The target is the antitoxin MqsA from Escherichia coli.

Target sequence: MKCPVCHQGEMVSGIKDIPYTFRGRKTVLKGIHGLYCVHCEESIMNKEESDAFMAQVKAFRASVNAETVAPEFIVKVRKKLSLTQKEASEIFGGGVNAFSRYEKGNAQPHPSTIKLLRVLDKHPELLNEIR

Starting minibinder sequence: QNYFPYGRLLKPILFLSATKPTPEEIEEARKAFEEQEKKVKNEDQREMYNQWYELFQEVVEDLKQ

Predicted starting complex, target first:
Amino acid sequence: MKCPVCHQGEMVSGIKDIPYTFRGRKTVLKGIHGLYCVHCEESIMNKEESDAFMAQVKAFRASVNAETVAPEFIVKVRKKLSLTQKEASEIFGGGVNAFSRYEKGNAQPHPSTIKLLRVLDKHPELLNEIR
Amino acid sequence: QNYFPYGRLLKPILFLSATKPTPEEIEEARKAFEEQEKKVKNEDQREMYNQWYELFQEVVEDLKQ
Repeated sequence: MKCPVCHQGEMVSGIKDIPYTFRGRKTVLKGIHGLYCVHCEESIMNKEESDAFMAQVKAFRASVNAETVAPEFIVKVRKKLSLTQKEASEIFGGGVNAFSRYEKGNAQPHPSTIKLLRVLDKHPELLNEIR
Repeated sequence: QNYFPYGRLLKPILFLSATKPTPEEIEEARKAFEEQEKKVKNEDQREMYNQWYELFQEVVEDLKQ
């Protein structure tokens, strides 16, 4: 089959491993099947191959998101510490409206902040060490 | 044939995902998707394009964090 992009190369069947990054986490998407041009390096896939690729991407993104913290947890810890969203943003960083965004699900805190919130959930008295 | 030429869309997705791209680099990626949308000719290609475009939008949204 002639390449539908450059019209010069032959398309050959191949399997490639593709690196992918999401929220600073890296993986390799393995066994991505497709047709590859020997001349221009363009690649094409059919619907089944595209669906398989997207399934791997979605699975990785879901696994990374499962390691994140729920907005409800962030609200719980902030209220346990008797902090307003403004006070929490000042203490924990992330910018002026950070906790508003975290609690709406529009952003995730930095991993170090997540770890600190988990510690403070168990040991709220330790807030005195960081304010 | 229901082939989808994804290589030109994948490179910008991987680049935007792994780096701190400039607004110009993001716009370049958007143009690649606009060009590919004009070539969509059937339902299978439309479904594949929509999935790939949704991924692009998610990657751009991820950059705001």

All structures and binding outcomes here are computed predictions, not measurements.

## Design 1

Q: Binder Y6 hydrogen-bonds to target Y36, pairs backbones with S43 and lies against S43, I44 and M45. Is Y6P likely to make the binder stickier?

A: No, likely unchanged, so the starting design remains the current lead. Proline still touches target I44 and M45 but cannot donate a backbone hydrogen bond. A new salt bridge from binder K11 to target E42 may compensate.

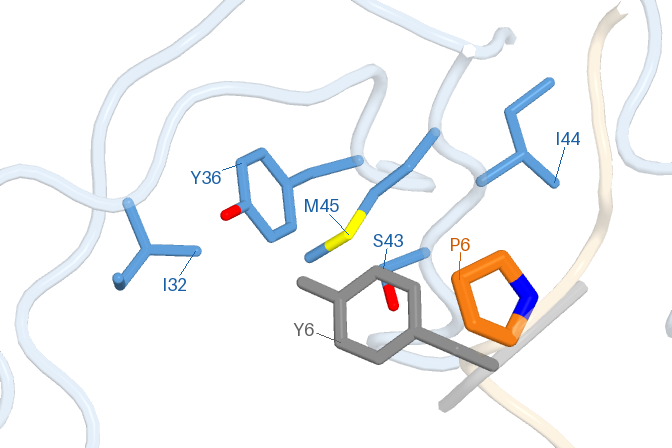
Y6P near target Y36 and S43–M45, with the old side chain gray, the new one orange and target residues blue. Only one of the repeated predictions is pictured each time, with dashes for its possible hydrogen bonds; only those that persist from model to model count as bonds in the text.

## Design 2

Q: Binder M48, in helix 3, rests against target K47 and S50. Could you tell me whether M48N is likely to hurt the interaction?

A: Yes, it likely does. Asparagine adds hydrogen bonds to target S50 and D51, but these apparently cannot replace nonpolar packing.

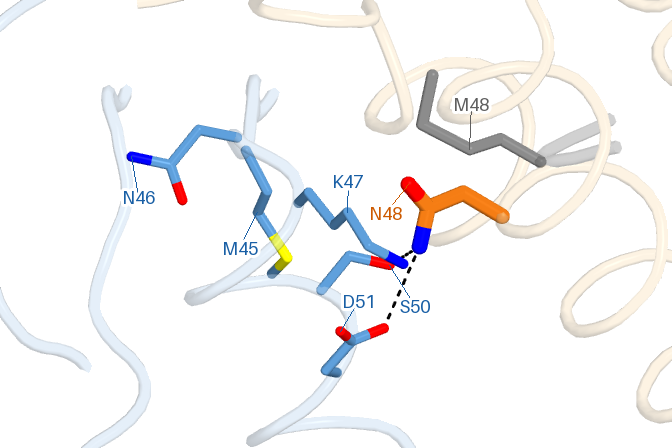
M48N beside target K47, S50 and D51.

## Design 3

Q: Y3, on the binder's strand, covers target L35, I44, M45 and N46. Does Y3A compromise recognition?

A: Yes, predicted recognition slips slightly. Alanine only grazes target I44 through N46, probably leaving this surface less well covered.

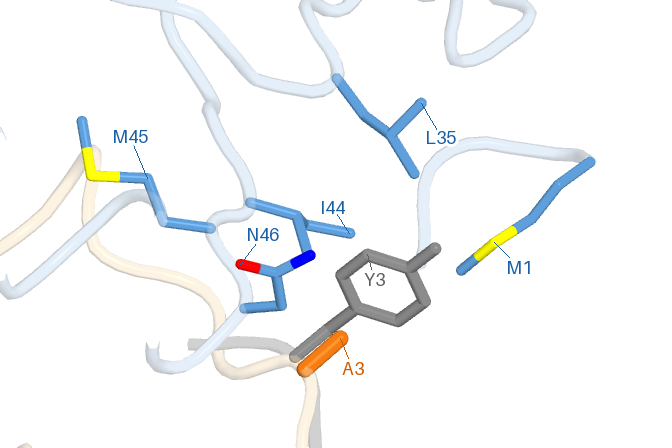
Y3A beside target L35 and I44–N46.

## Design 4

Q: Binder A18, in helix 1, just brushes target T21. What verdict would you give A18S?

A: Neutral; predicted binding is flat, and the current lead stays. Serine finds no lasting contact, suggesting a peripheral position.

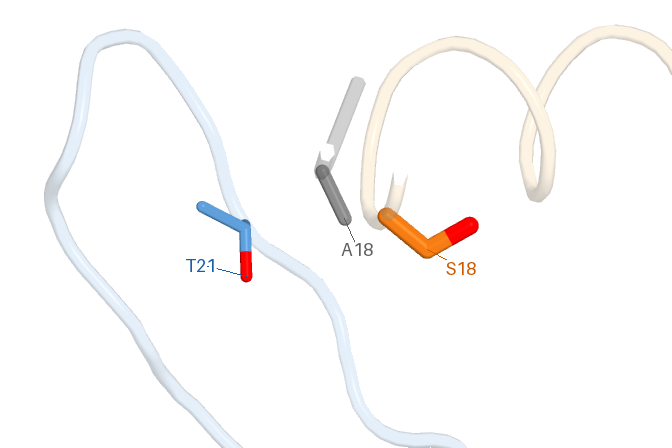
A18S near target T21.

## Design 5

Q: Neighbouring binder S17 skims target Y20 and T21. Up, down or flat: binding after S17A?

A: Slightly up in the prediction, making this the current lead. Alanine only grazes target T21, so its greater helix propensity may be the reason.

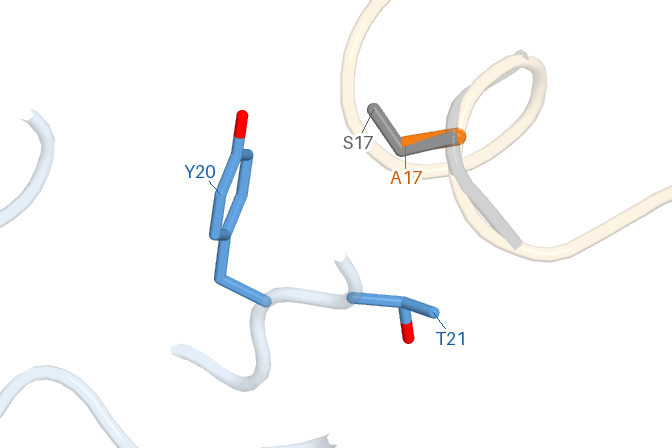
S17A near target Y20 and T21.

## Design 6

Q: Binder E34 has no stable target contact, while W52 meets target M45, F53 and M54 and hydrogen-bonds to S50. Are E34K and W52F together likely to make the binder stickier?

A: No, likely less sticky. Binder K34 stays unengaged, and F52 keeps the nonpolar contacts without the hydrogen bond. Neither mutation can be blamed separately.

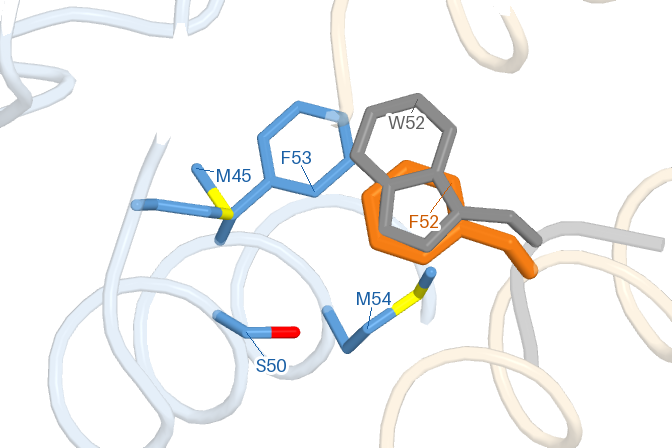
W52F among target M45, S50, F53 and M54.

## Design 7

Q: Binder Y3 covers the patch around target L35 and I44, and binder R8 forms a salt bridge with target E42. Are Y3H and R8K likely to hurt the interaction?

A: Yes, they likely hurt it. Histidine loses target M1 and M45, while lysine reaches target V5 but lacks the salt bridge. Either loss could matter.

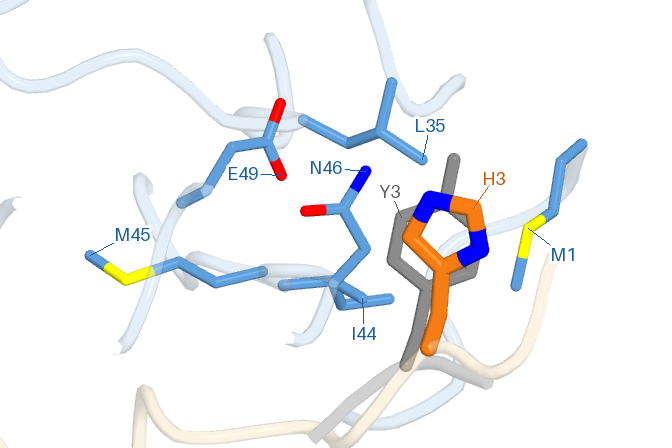
Y3H near target M1, L35 and I44–N46.

## Design 8

Q: Binder Y3 lies along target I44 through N46, binder M48 against target K47 and S50, and binder L55 against target M54. Do Y3I, M48Q and L55V compromise recognition?

A: Yes, predicted recognition suffers badly. No reliable bound arrangement emerges, so contacts cannot explain the result.

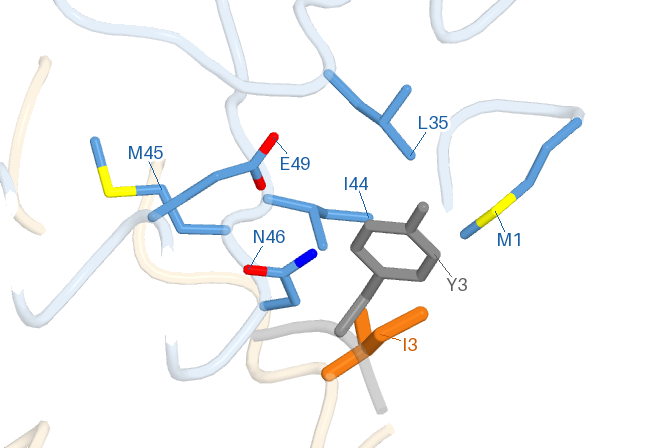
Y3I with target L35 and I44–N46.

## Design 9

Q: Binder Y3 covers the target's I44 patch, binder F4 pairs backbones with target M45, and binder W52 contacts target M45, S50, F53 and M54. What is your verdict on Y3I, F4M and W52F?

A: Unfavourable; predicted binding goes down. Methionine preserves the backbone pairing, but isoleucine hardly reaches the target strand and phenylalanine loses target M45 and S50. Looser packing overall may be responsible.

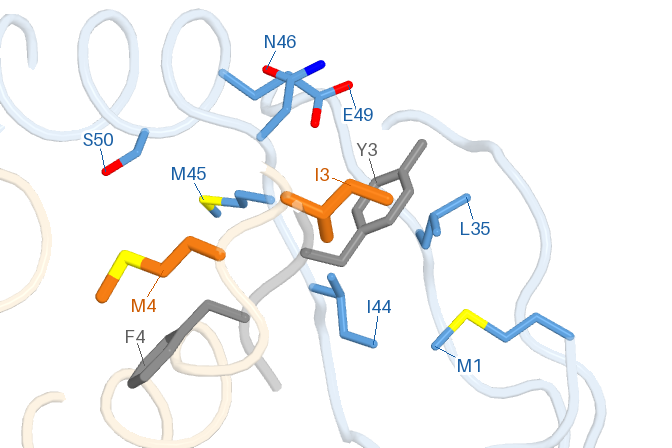
Y3I and F4M along target I44–N46.

## Design 10

Q: Binder Y6 still hydrogen-bonds to target Y36 and lies along S43 through M45. Up, down or flat after Y6V?

A: Predicted binding is up, and this becomes the current lead. Valine touches target S43 and M45 and, unlike proline, keeps the backbone bond to S43. A compact side chain that favours an extended backbone may suit this spot.

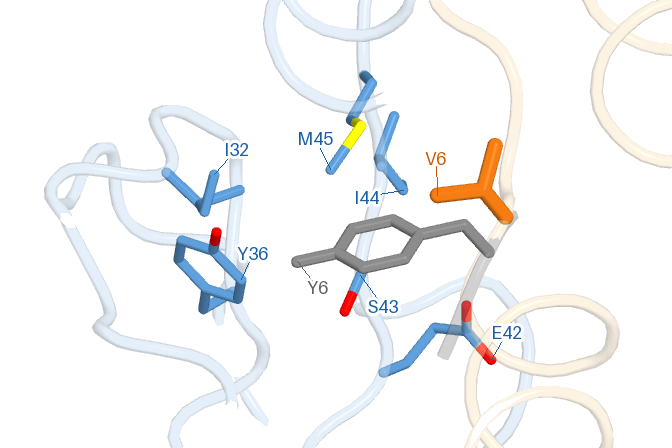
Y6V beside target Y36 and S43–M45.

## Design 11

Q: Binder L55, in helix 3, leans on target M54 and V57. Would you expect L55R to hurt the interaction?

A: Yes, probably, though this prediction is uncertain. Arginine keeps contact with target M54 but brings positive charge near target K58 and R61, which may repel it.

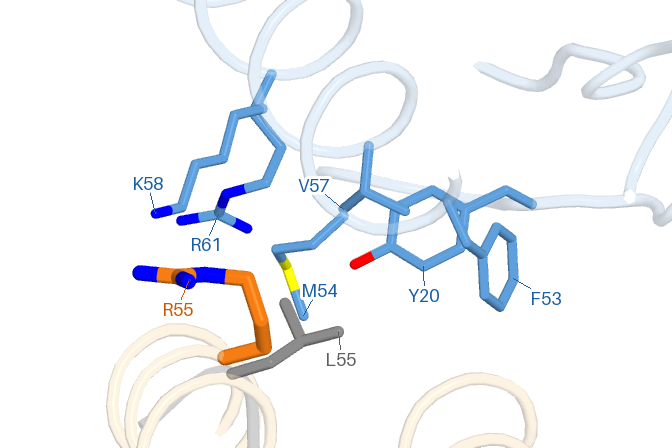
L55R near target M54, V57, K58 and R61.

## Design 12

Q: Binder N2 grazes target M45 through K47, binder V6 meets target S43 and M45, and binder W52 contacts target S50, F53 and M54. Do N2K, V6F and W52F compromise recognition?

A: Yes, modelled recognition falls sharply. Binder K2 remains marginal, while F6 shifts its packing from target S43 to S50, and binder F52 lacks the hydrogen bond to that serine. Bulk at position 6 may fit poorly, but its effect is not isolated.

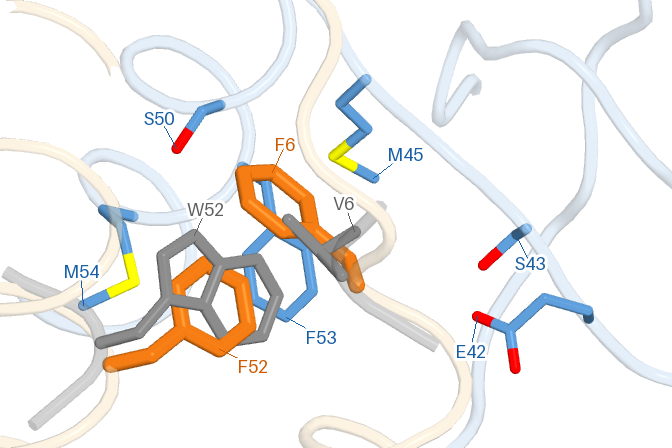
V6F and W52F around target M45, S50 and F53.

## Design 13

Q: Binder K11, in helix 1, touches target E41. What verdict would you give K11R?

A: Neutral; predicted binding is flat, and the current lead stands. Arginine adds a salt bridge to target E41 and hydrogen bonds to the C40 and E41 backbone, perhaps only repaying the cost of displacing water.

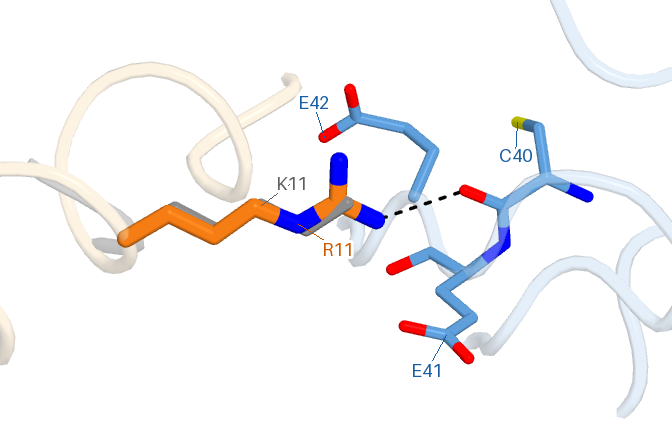
K11R beside target C40, E41 and E42.

## Design 14

Q: Binder K11 touches target E41, and binder M48 lies against target N46, K47 and S50. Up, down or flat after K11R with M48I?

A: Computed binding is slightly up, and both enter the current lead. Arginine holds no steady contact here, while isoleucine keeps methionine's partners. Since K11R alone is neutral, M48I probably supplies the gain, perhaps through its more rigid side chain.

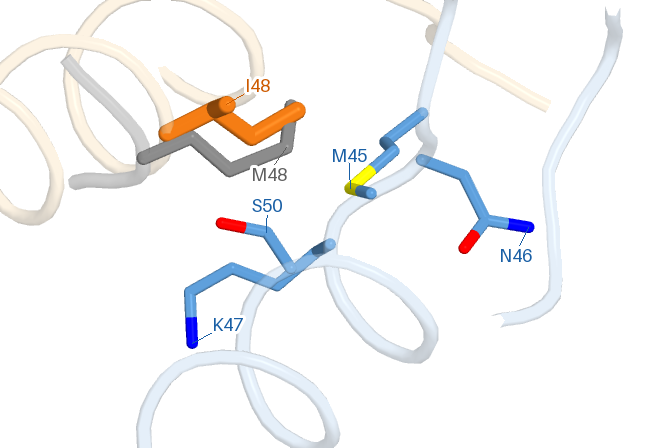
M48I against target N46, K47 and S50.

## Design 15

Q: Binder Y3 covers target L35 and I44 through N46, binder Q36 has no stable target partner, and binder W52 contacts target M45, S50, F53 and M54. Are Y3Q, Q36A and W52F likely to make the binder stickier?

A: Yes, likely a little stickier, and all three join the current lead. Glutamine touches target I44 and N46, alanine stays unengaged, and phenylalanine retains the nonpolar contacts. These contacts do not explain the gain, but the tryptophan's hydrogen bond appears dispensable here.

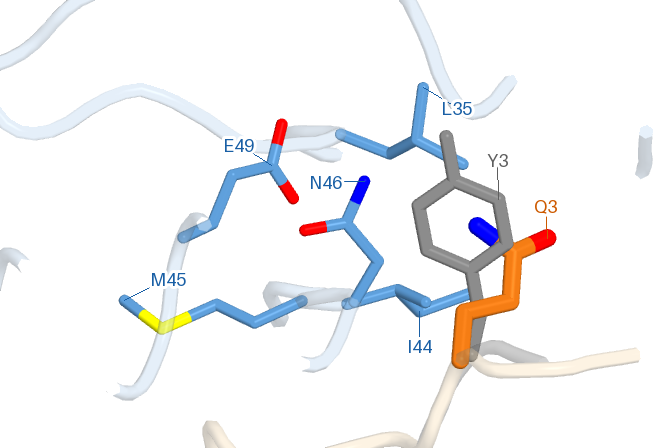
Y3Q near target L35, I44 and N46.

## Design 16

Q: Binder P23, in helix 2, makes no lasting target contact. Could you say whether P23L is likely to hurt the interaction?

A: No, the interaction probably stays the same, and the mutation is not kept. Leucine also finds no partner, which may explain the indifference.

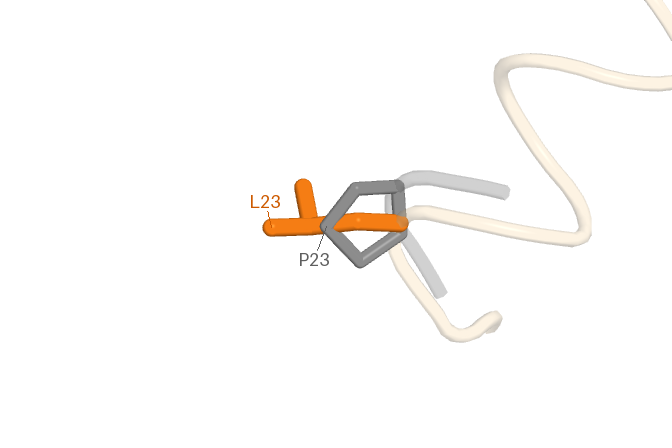
P23L, with no target residue near enough to draw.

## Design 17

Q: Binder R8 contacts target V5 and E42, and binder I48 meets target N46, K47 and S50. Binder Q51 touches target M54 and hydrogen-bonds to S50 and D51. Do R8Y, I48Q and Q51R compromise recognition?

A: Yes, severely, according to the prediction. Tyrosine loses target V5, glutamine trades some packing for hydrogen bonds, and arginine bridges to target D51 but sits near positive K47. Polarity at binder position 48 echoes M48N, though any of the three could contribute.

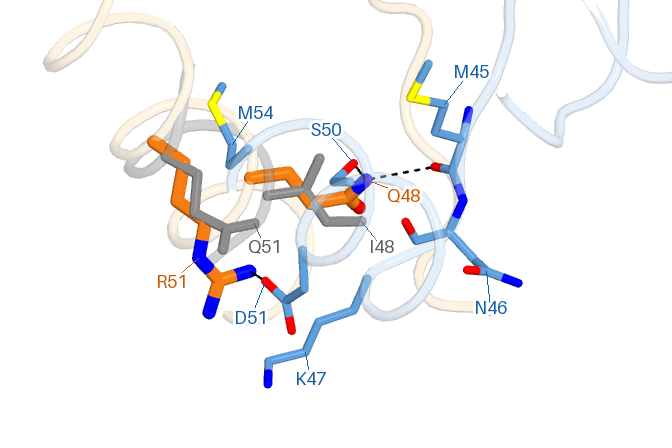
I48Q and Q51R near target K47, S50 and D51.

## Design 18

Q: Binder I48 sits against target N46, K47 and S50. What is your verdict on I48M?

A: Unfavourable; predicted binding goes down, so isoleucine stays. Methionine reaches the same residues, but binder F52 loses target M45. Isoleucine's shape may help seat that neighbouring ring.

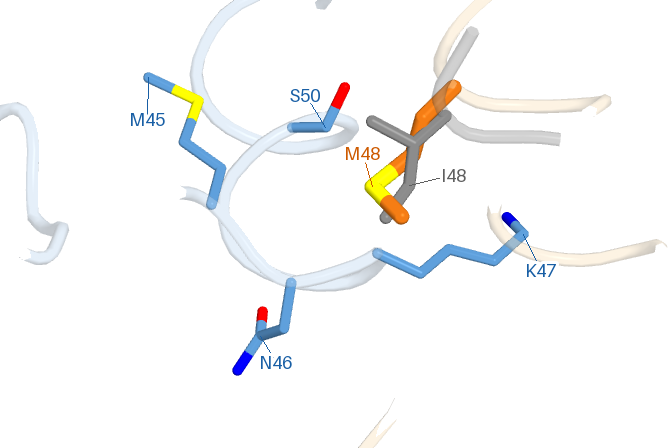
I48M beside target M45–K47 and S50.

## What the predictions favour

The best is design 15, predicted to bind far better than the start. It carries Y3Q, Y6V, K11R, S17A, Q36A, M48I and W52F.

Final sequence: QNQFPVGRLLRPILFLAATKPTPEEIEEARKAFEEAEKKVKNEDQREIYNQFYELFQEVVEDLKQ

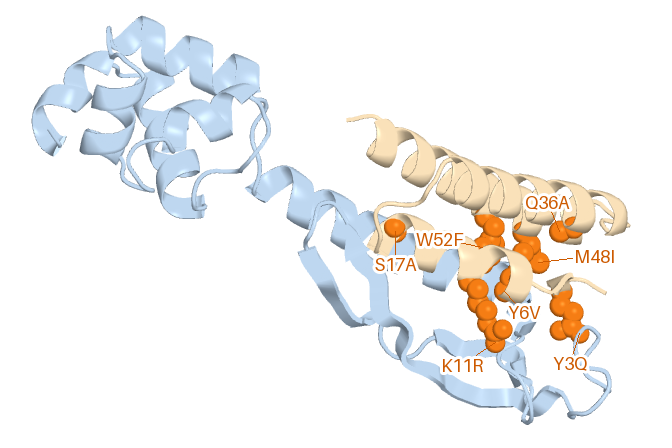
The final complex, with the target pale blue, the binder pale orange and side chains that differ from the start as orange spheres.

The predictions favour a binder that pairs its backbone with the target's: binder N2 with target K47, binder F4 with target M45, and binder V6 and G7 with target S43. At binder position 6, compact valine fares better than tyrosine or proline. Position 3 accepts tyrosine or, in the final combination, glutamine, while alanine costs a little.

Nonpolar side chains carry the adjoining surface. Binder L10, L14, F52 and L55 cover target I18, Y20, M45, F53, M54 and V57. Only aromatic residues are tried at binder position 52, and phenylalanine is never compared with tryptophan in isolation. Position 48 shows the clearest preference, with isoleucine ahead of methionine and methionine ahead of asparagine. Around this patch, binder Q51 hydrogen-bonds to target S50 and D51, and acidic binder E47, E58 and D62 pair with target K47 or R61.

The predictions argue against polar amides at binder position 48 and probably against positive charge at position 55. They also give little reason to add hydrogen bonds or salt bridges for their own sake, especially at the expense of nonpolar packing.